A tyrosine sits on one of the target's helices, among leucines and a phenylalanine, with charged residues around the edges of the site. The target is a transposase IS200-like domain-containing protein from Clostridia, and its partner here is a 64-residue minibinder with two helices joined by a loop.

Target sequence: MARKKRVWYPGAVYHIVSRGNRKCHLFQDRRDYSFYLDILRKVKDNCGFSLLSYCLMTNHIHLQIKTEEVEIWKLMHRINLFYAKYFNYKYDLVGHLFQGRYFSKLIEDNLYNLGVSRYIHLNPVTASIVSRAELYSKSSYTVYLGIKENSLVNEKIILSYFDNNRYLYRKYVELEEINKKLDRDIKLECEL

Starting binder: MSEEKKRLKRALDRAIADIAEVARTQKPGRTREERREDHRQTKRLTRTLLAAFLALEDYDRRNQ

All structures and outcomes here are computed, with effects judged at the predicted interface rather than measured. Each candidate is made from the best design so far, called the parent, and compared with it. Mutations are always in the binder.

Thr46, on the binder's second helix, rests against the target's Phe162. Does mutating Thr46 to Ile reduce the binder's hold?

Prediction: No, the modelled hold becomes much firmer, and this candidate becomes the parent. Ile46 keeps Phe162 and also reaches the target's Leu114 and Tyr172. A larger, wholly nonpolar side chain probably fills this hydrophobic pocket better than threonine with its hydroxyl.

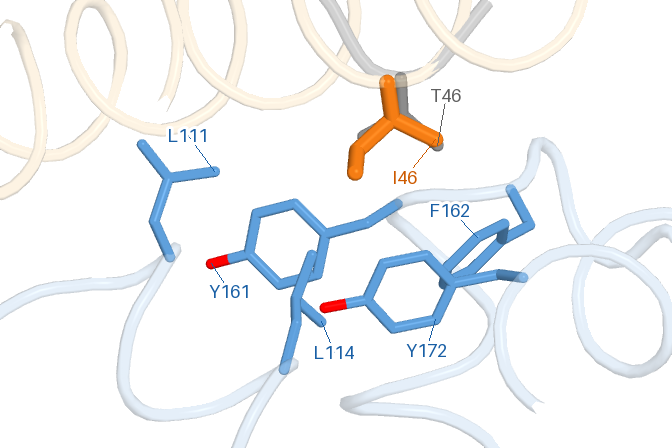
Thr46 to Ile, with the old side chain gray, the new one orange, and target residues Leu111, Leu114, Tyr161, Phe162 and Tyr172 blue. These views use one predicted model apiece and draw its polar contacts as dashes; the text goes by what most predictions agree on, which may be fewer bonds.

Further along that helix, Glu57 forms a salt bridge with the target's Lys171. Would Glu57 to Lys be worth keeping?

Prediction: No, computed binding declines. Lys57 finds no lasting contact, plausibly because an attraction to Lys171 gives way to repulsion.

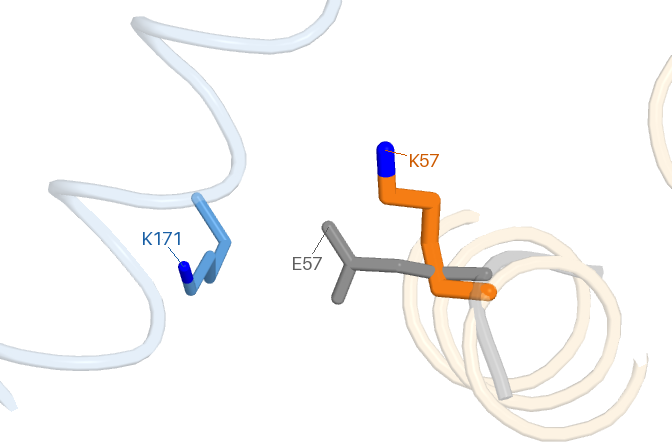
Glu57 to Lys, beside the target's Lys171.

Is Glu57 to Arg, at the same salt bridge, an upgrade over the parent?

Prediction: No, it is a downgrade in modelled binding. Arginine has a longer reach but also settles on no target residue, and its positive charge likely suits Lys171 no better.

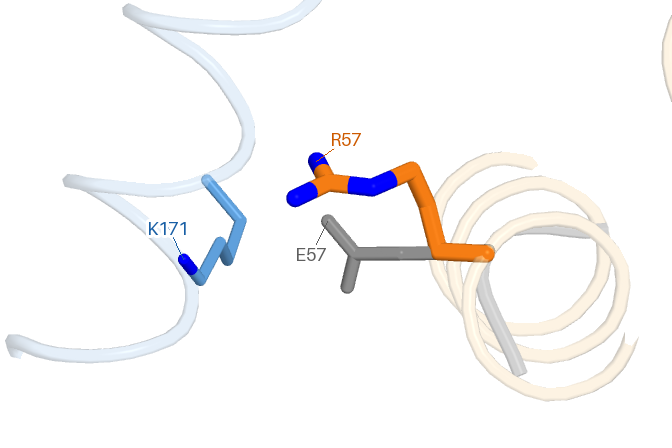
Glu57 to Arg, beside the target's Lys171.

With Glu57 to Trp replacing the partner of Lys171, does the candidate bind less or more avidly?

Prediction: Much less avidly, as modelled. Trp57 makes no stable contact, and the binder's Leu54 also loses touch with Lys171. The bulky ring may disturb neighbouring packing as well as removing the bridge.

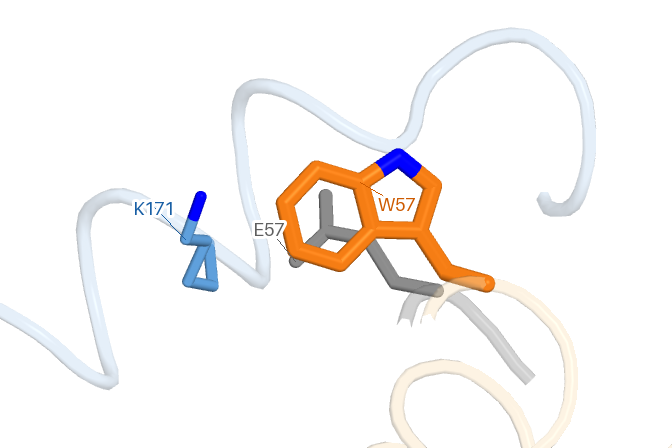
Glu57 to Trp, with the target's Lys171.

Would you expect Glu57 to Tyr, again opposite Lys171, to destabilise the complex?

Prediction: Yes, the complex is expected to be greatly destabilised. Tyr57 fails to engage the target, and the contact between Leu54 and Lys171 again disappears, suggesting that large aromatics fit poorly here. The parent keeps Glu57.

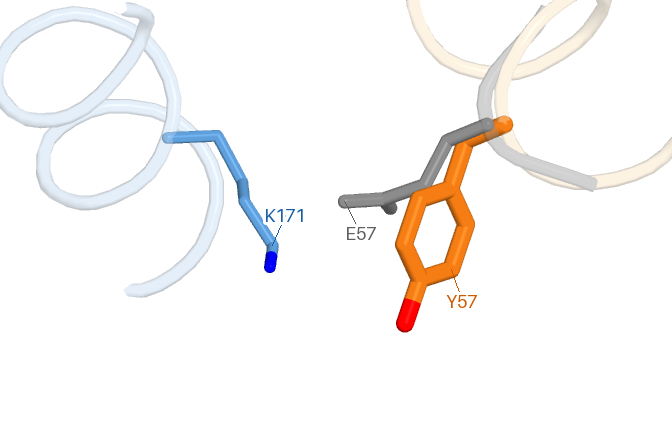
Glu57 to Tyr, with the target's Lys171.

Leu54, on the second helix, leans against the target's Lys171. Does Leu54 to Phe make this a better binder?

Prediction: No, predicted binding is about the same. Phe54 adds the target's Tyr167 and Leu168 while keeping Lys171, but the wider contact brings no clear benefit.

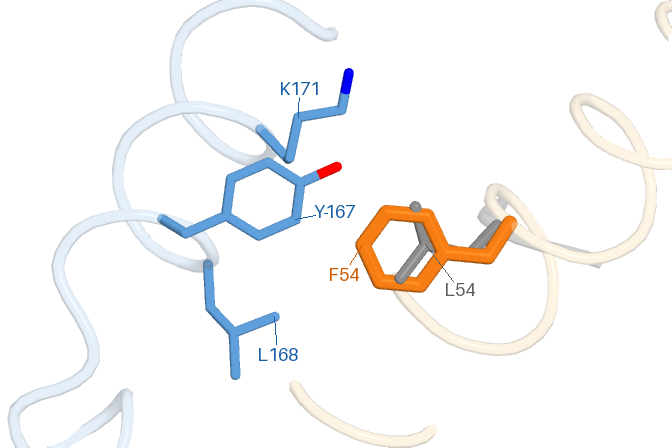
Leu54 to Phe, with the target's Tyr167, Leu168 and Lys171.

Does Leu54 to Ala, shortening the side chain that meets Lys171, loosen the hold?

Prediction: No, the computed hold is essentially unaffected. Ala54 has no regular contact with the target, while the binder's Asp13 gains a salt bridge to the target's Lys181. Since both larger and smaller residues are tolerated, position 54 seems to contribute little. Leu54 stays.

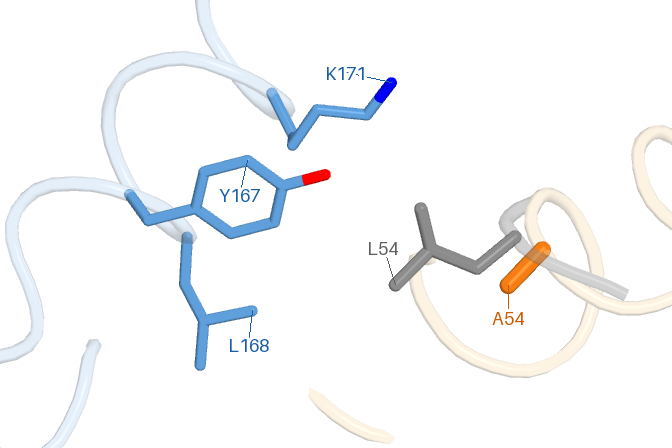
Leu54 to Ala, with the target's Tyr167, Leu168 and Lys171.

In the binder's loop, Pro28 touches the target's Glu108. If Pro28 to Arg were adopted, would it be worth keeping?

Prediction: Not especially; modelled binding barely changes, and Pro28 stays. Arg28 forms no lasting pair with Glu108 or any other target residue, so the proline's contact is probably minor.

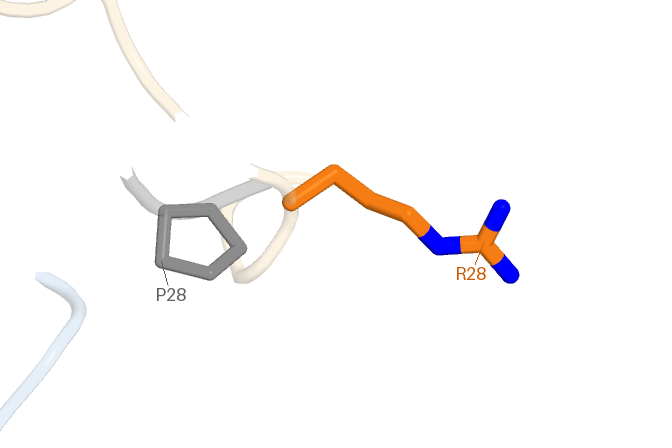
Pro28 to Arg, with the old binder laid onto the new pose and no target residue near enough to draw.

Ala23, on the first helix, lies against the target's Leu111. Is Ala23 to Arg an upgrade?

Prediction: Yes, it is an upgrade in computed binding, and Arg23 joins Ile46 in the parent. Arg23 keeps Leu111, hydrogen-bonds to the backbone of the target's Leu182 and forms a salt bridge with its Asp185. The binder's Asp13 also pairs with Lys181, and its Ile16 meets Leu182. Arginine's long stem likely preserves the packing while its tip reaches polar partners that alanine cannot.

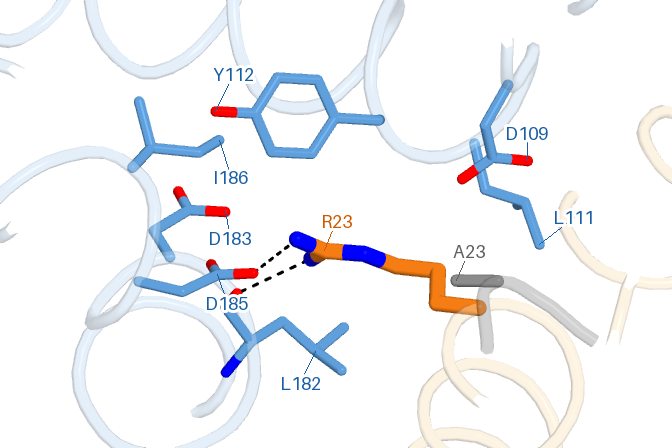
Ala23 to Arg, among target residues including Leu111, Leu182 and Asp185.

In this parent, Glu57 still pairs with the target's Lys171. Does Glu57 to Leu make it bind less or more avidly?

Prediction: About equally avidly, as computed, so Glu57 stays. Leu57 only grazes Lys171, the binder's Asp13 and Ile16 lose the target's Lys181, and the binder's Ile19 loses Leu182. The bridge to Lys171 appears dispensable in this parent, so the earlier penalties may owe more to positive charge or aromatic bulk.

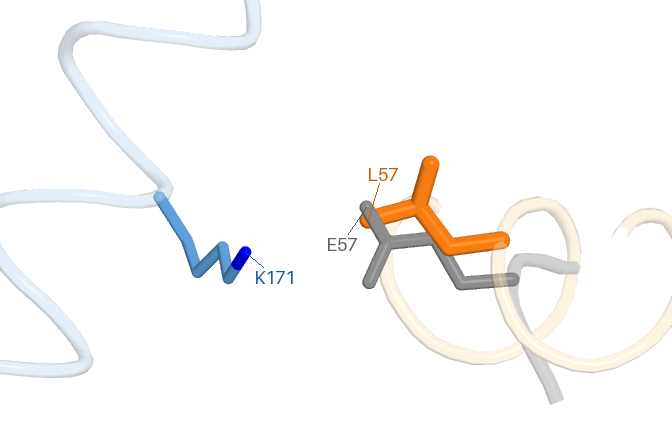
Glu57 to Leu, beside the target's Lys171.

On the second helix, Lys43 touches the target's Tyr161 and pairs with Asp163, while Leu50 nestles among the target's Phe162, Leu168, Lys171 and Tyr172. Would Lys43 to Ile together with Leu50 to His destabilise the complex?

Prediction: Yes, severe destabilisation is expected, and the binder can no longer be placed reliably on the target. A polar histidine in a hydrophobic hollow is a plausible cause, but neither mutation is tested alone.

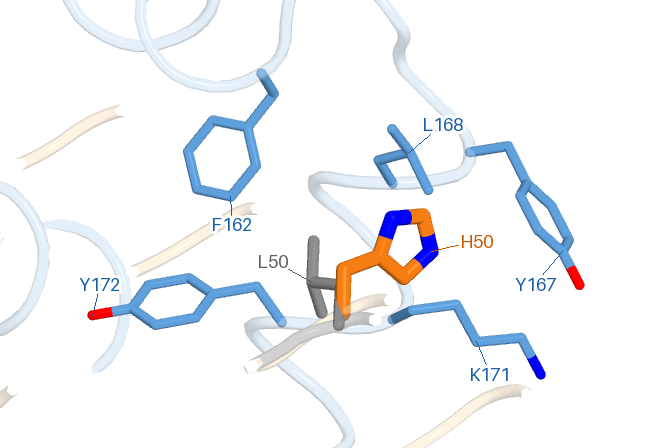
Leu50 to His, with the candidate laid onto the parent's pose near the target's Phe162, Tyr167, Leu168, Lys171 and Tyr172.

Ile19, on the first helix, contacts the target's Leu111 and Leu182, and Glu57 bridges to Lys171. Does Ile19 to Phe plus Glu57 to Trp make a better binder?

Prediction: No, a much worse one is predicted. Phe19 keeps only Leu111, and Trp57 has no consistent partner. The binder's Arg23 gains a salt bridge with the target's Asp109, and the binder's Gln26 hydrogen-bonds to the backbone of the target's Asn110. However, the binder's Asp13 loses Lys181, and its Ile16 loses Lys181 and Leu182. Trp57 alone is very costly in an earlier parent, so the effect of Phe19 is unclear.

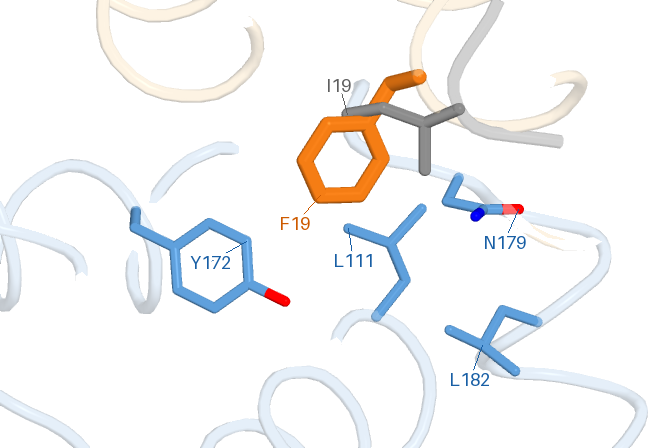
Ile19 to Phe, with the target's Leu111, Tyr172, Asn179 and Leu182.

Phe53, on the second helix, covers the target's Lys171 and Leu175. Does Phe53 to Val weaken the hold?

Prediction: No, the modelled hold is much the same, and the parent stands. Val53 retains only Leu175, which suggests that the ring is not essential.

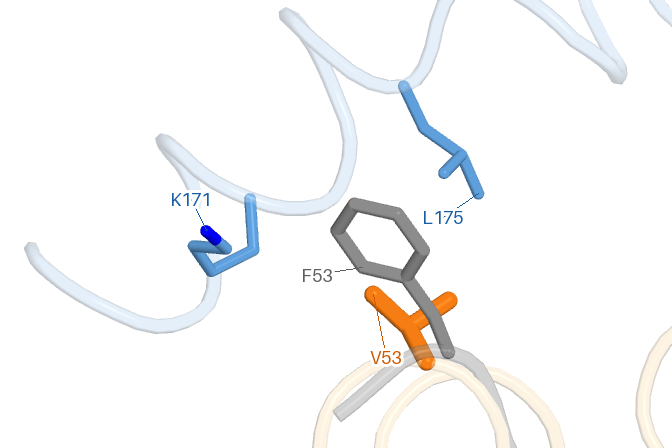
Phe53 to Val, with the target's Lys171 and Leu175.

Lys43 and its helical neighbour Arg47 both pair with the target's Asp163, and Lys43 also meets Tyr161. Would Lys43 to Arg with Arg47 to Lys be worth keeping?

Prediction: Not especially; computed binding hardly moves, and the swap is not kept. The same contacts persist, presumably because either residue supplies a positive charge on a flexible stem.

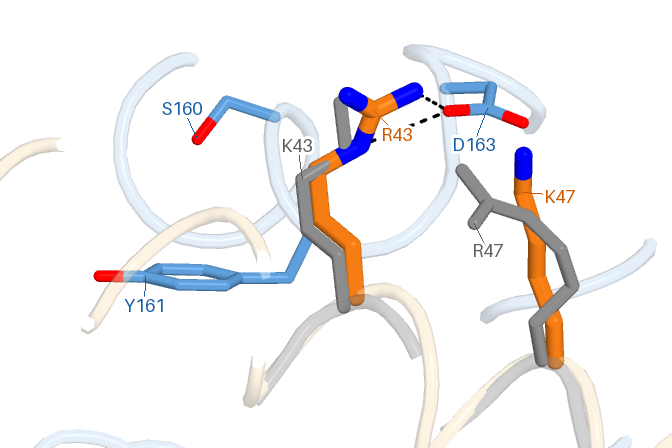
Lys43 to Arg and Arg47 to Lys, with the target's Ser160, Tyr161 and Asp163.

Ile46 sits among the target's Leu114, Phe162 and Tyr172, and Phe53 against Lys171 and Leu175. Is Ile46 to Met with Phe53 to Ile an upgrade?

Prediction: No, it is a sideways move in modelled binding, leaving the parent unchanged. Both new residues keep the old partners. The binder's Leu12 replaces its Leu49 against Leu175, and its Asp38 meets the target's Asp109 and Asn110, while the binder's Asp13 and Lys43 lose their salt bridges. These gains and losses may cancel.

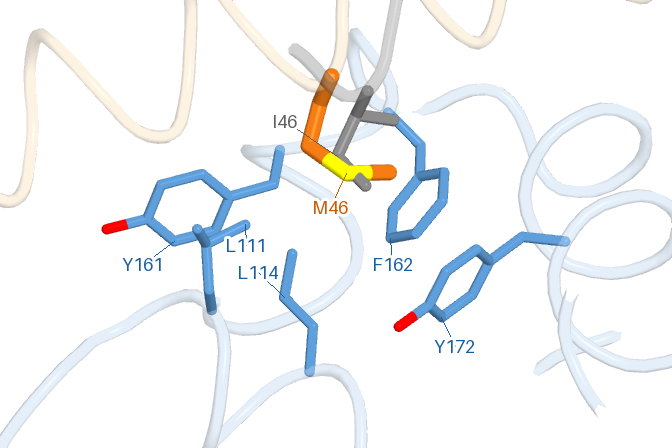
Ile46 to Met, with the target's Leu111, Leu114, Tyr161, Phe162 and Tyr172.

Gly29, in the loop, has no settled target contact, while Phe53 meets Lys171 and Leu175. Would you expect Gly29 to Pro with Phe53 to Ile to destabilise the complex?

Prediction: No, the complex is expected to be stabilised, and both mutations are kept. Pro29 rests on the target's Asp109, and Ile53 retains the old partners. The binder's Leu12 gains Leu175, and its Asp38 contacts Asp109 despite their like charges. Its Lys43, Leu49 and Leu50 lose Asp163, Leu175 and Lys171, respectively. Proline may stiffen the loop usefully, though no candidate isolates either mutation.

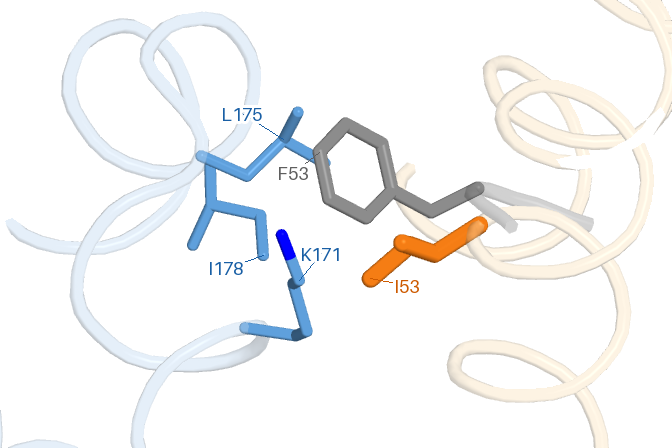
Phe53 to Ile, with the target's Lys171, Leu175 and Ile178.

The best design overall carries Ala23 to Arg, Gly29 to Pro, Thr46 to Ile and Phe53 to Ile. It is predicted to bind far better than the start, with a confidently modelled interface.

Final binder: MSEEKKRLKRALDRAIADIAEVRRTQKPPRTREERREDHRQTKRLIRTLLAAILALEDYDRRNQ

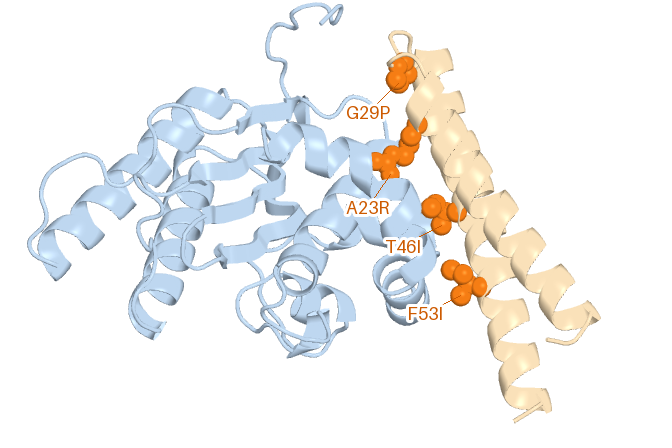
The whole final complex, with the target pale blue, the binder pale orange, and side chains that differ from the start as orange spheres.

The predictions favor a nonpolar centre, above all at binder position 46, where isoleucine meets the target's Leu114, Phe162 and Tyr172. Methionine there appears tolerated alongside Ile53. The binder's Leu49 and Leu50 extend this surface, and its Ile16 and Ile19 together cover the target's Ile178, Leu182 and Leu111. Positions 53 and 54 accept nonpolar residues of varied size.

Around the rim, the predictions favor arginine at 23, reaching the target's Asp185, and Pro29 combined with Ile53. Lysine and arginine can trade places at 43 and 47, near the target's Asp163, and position 57 takes glutamate or leucine. The predictions disfavor positive charges and large aromatics at 57, opposite the target's Lys171, and the combination of Ile43 with His50.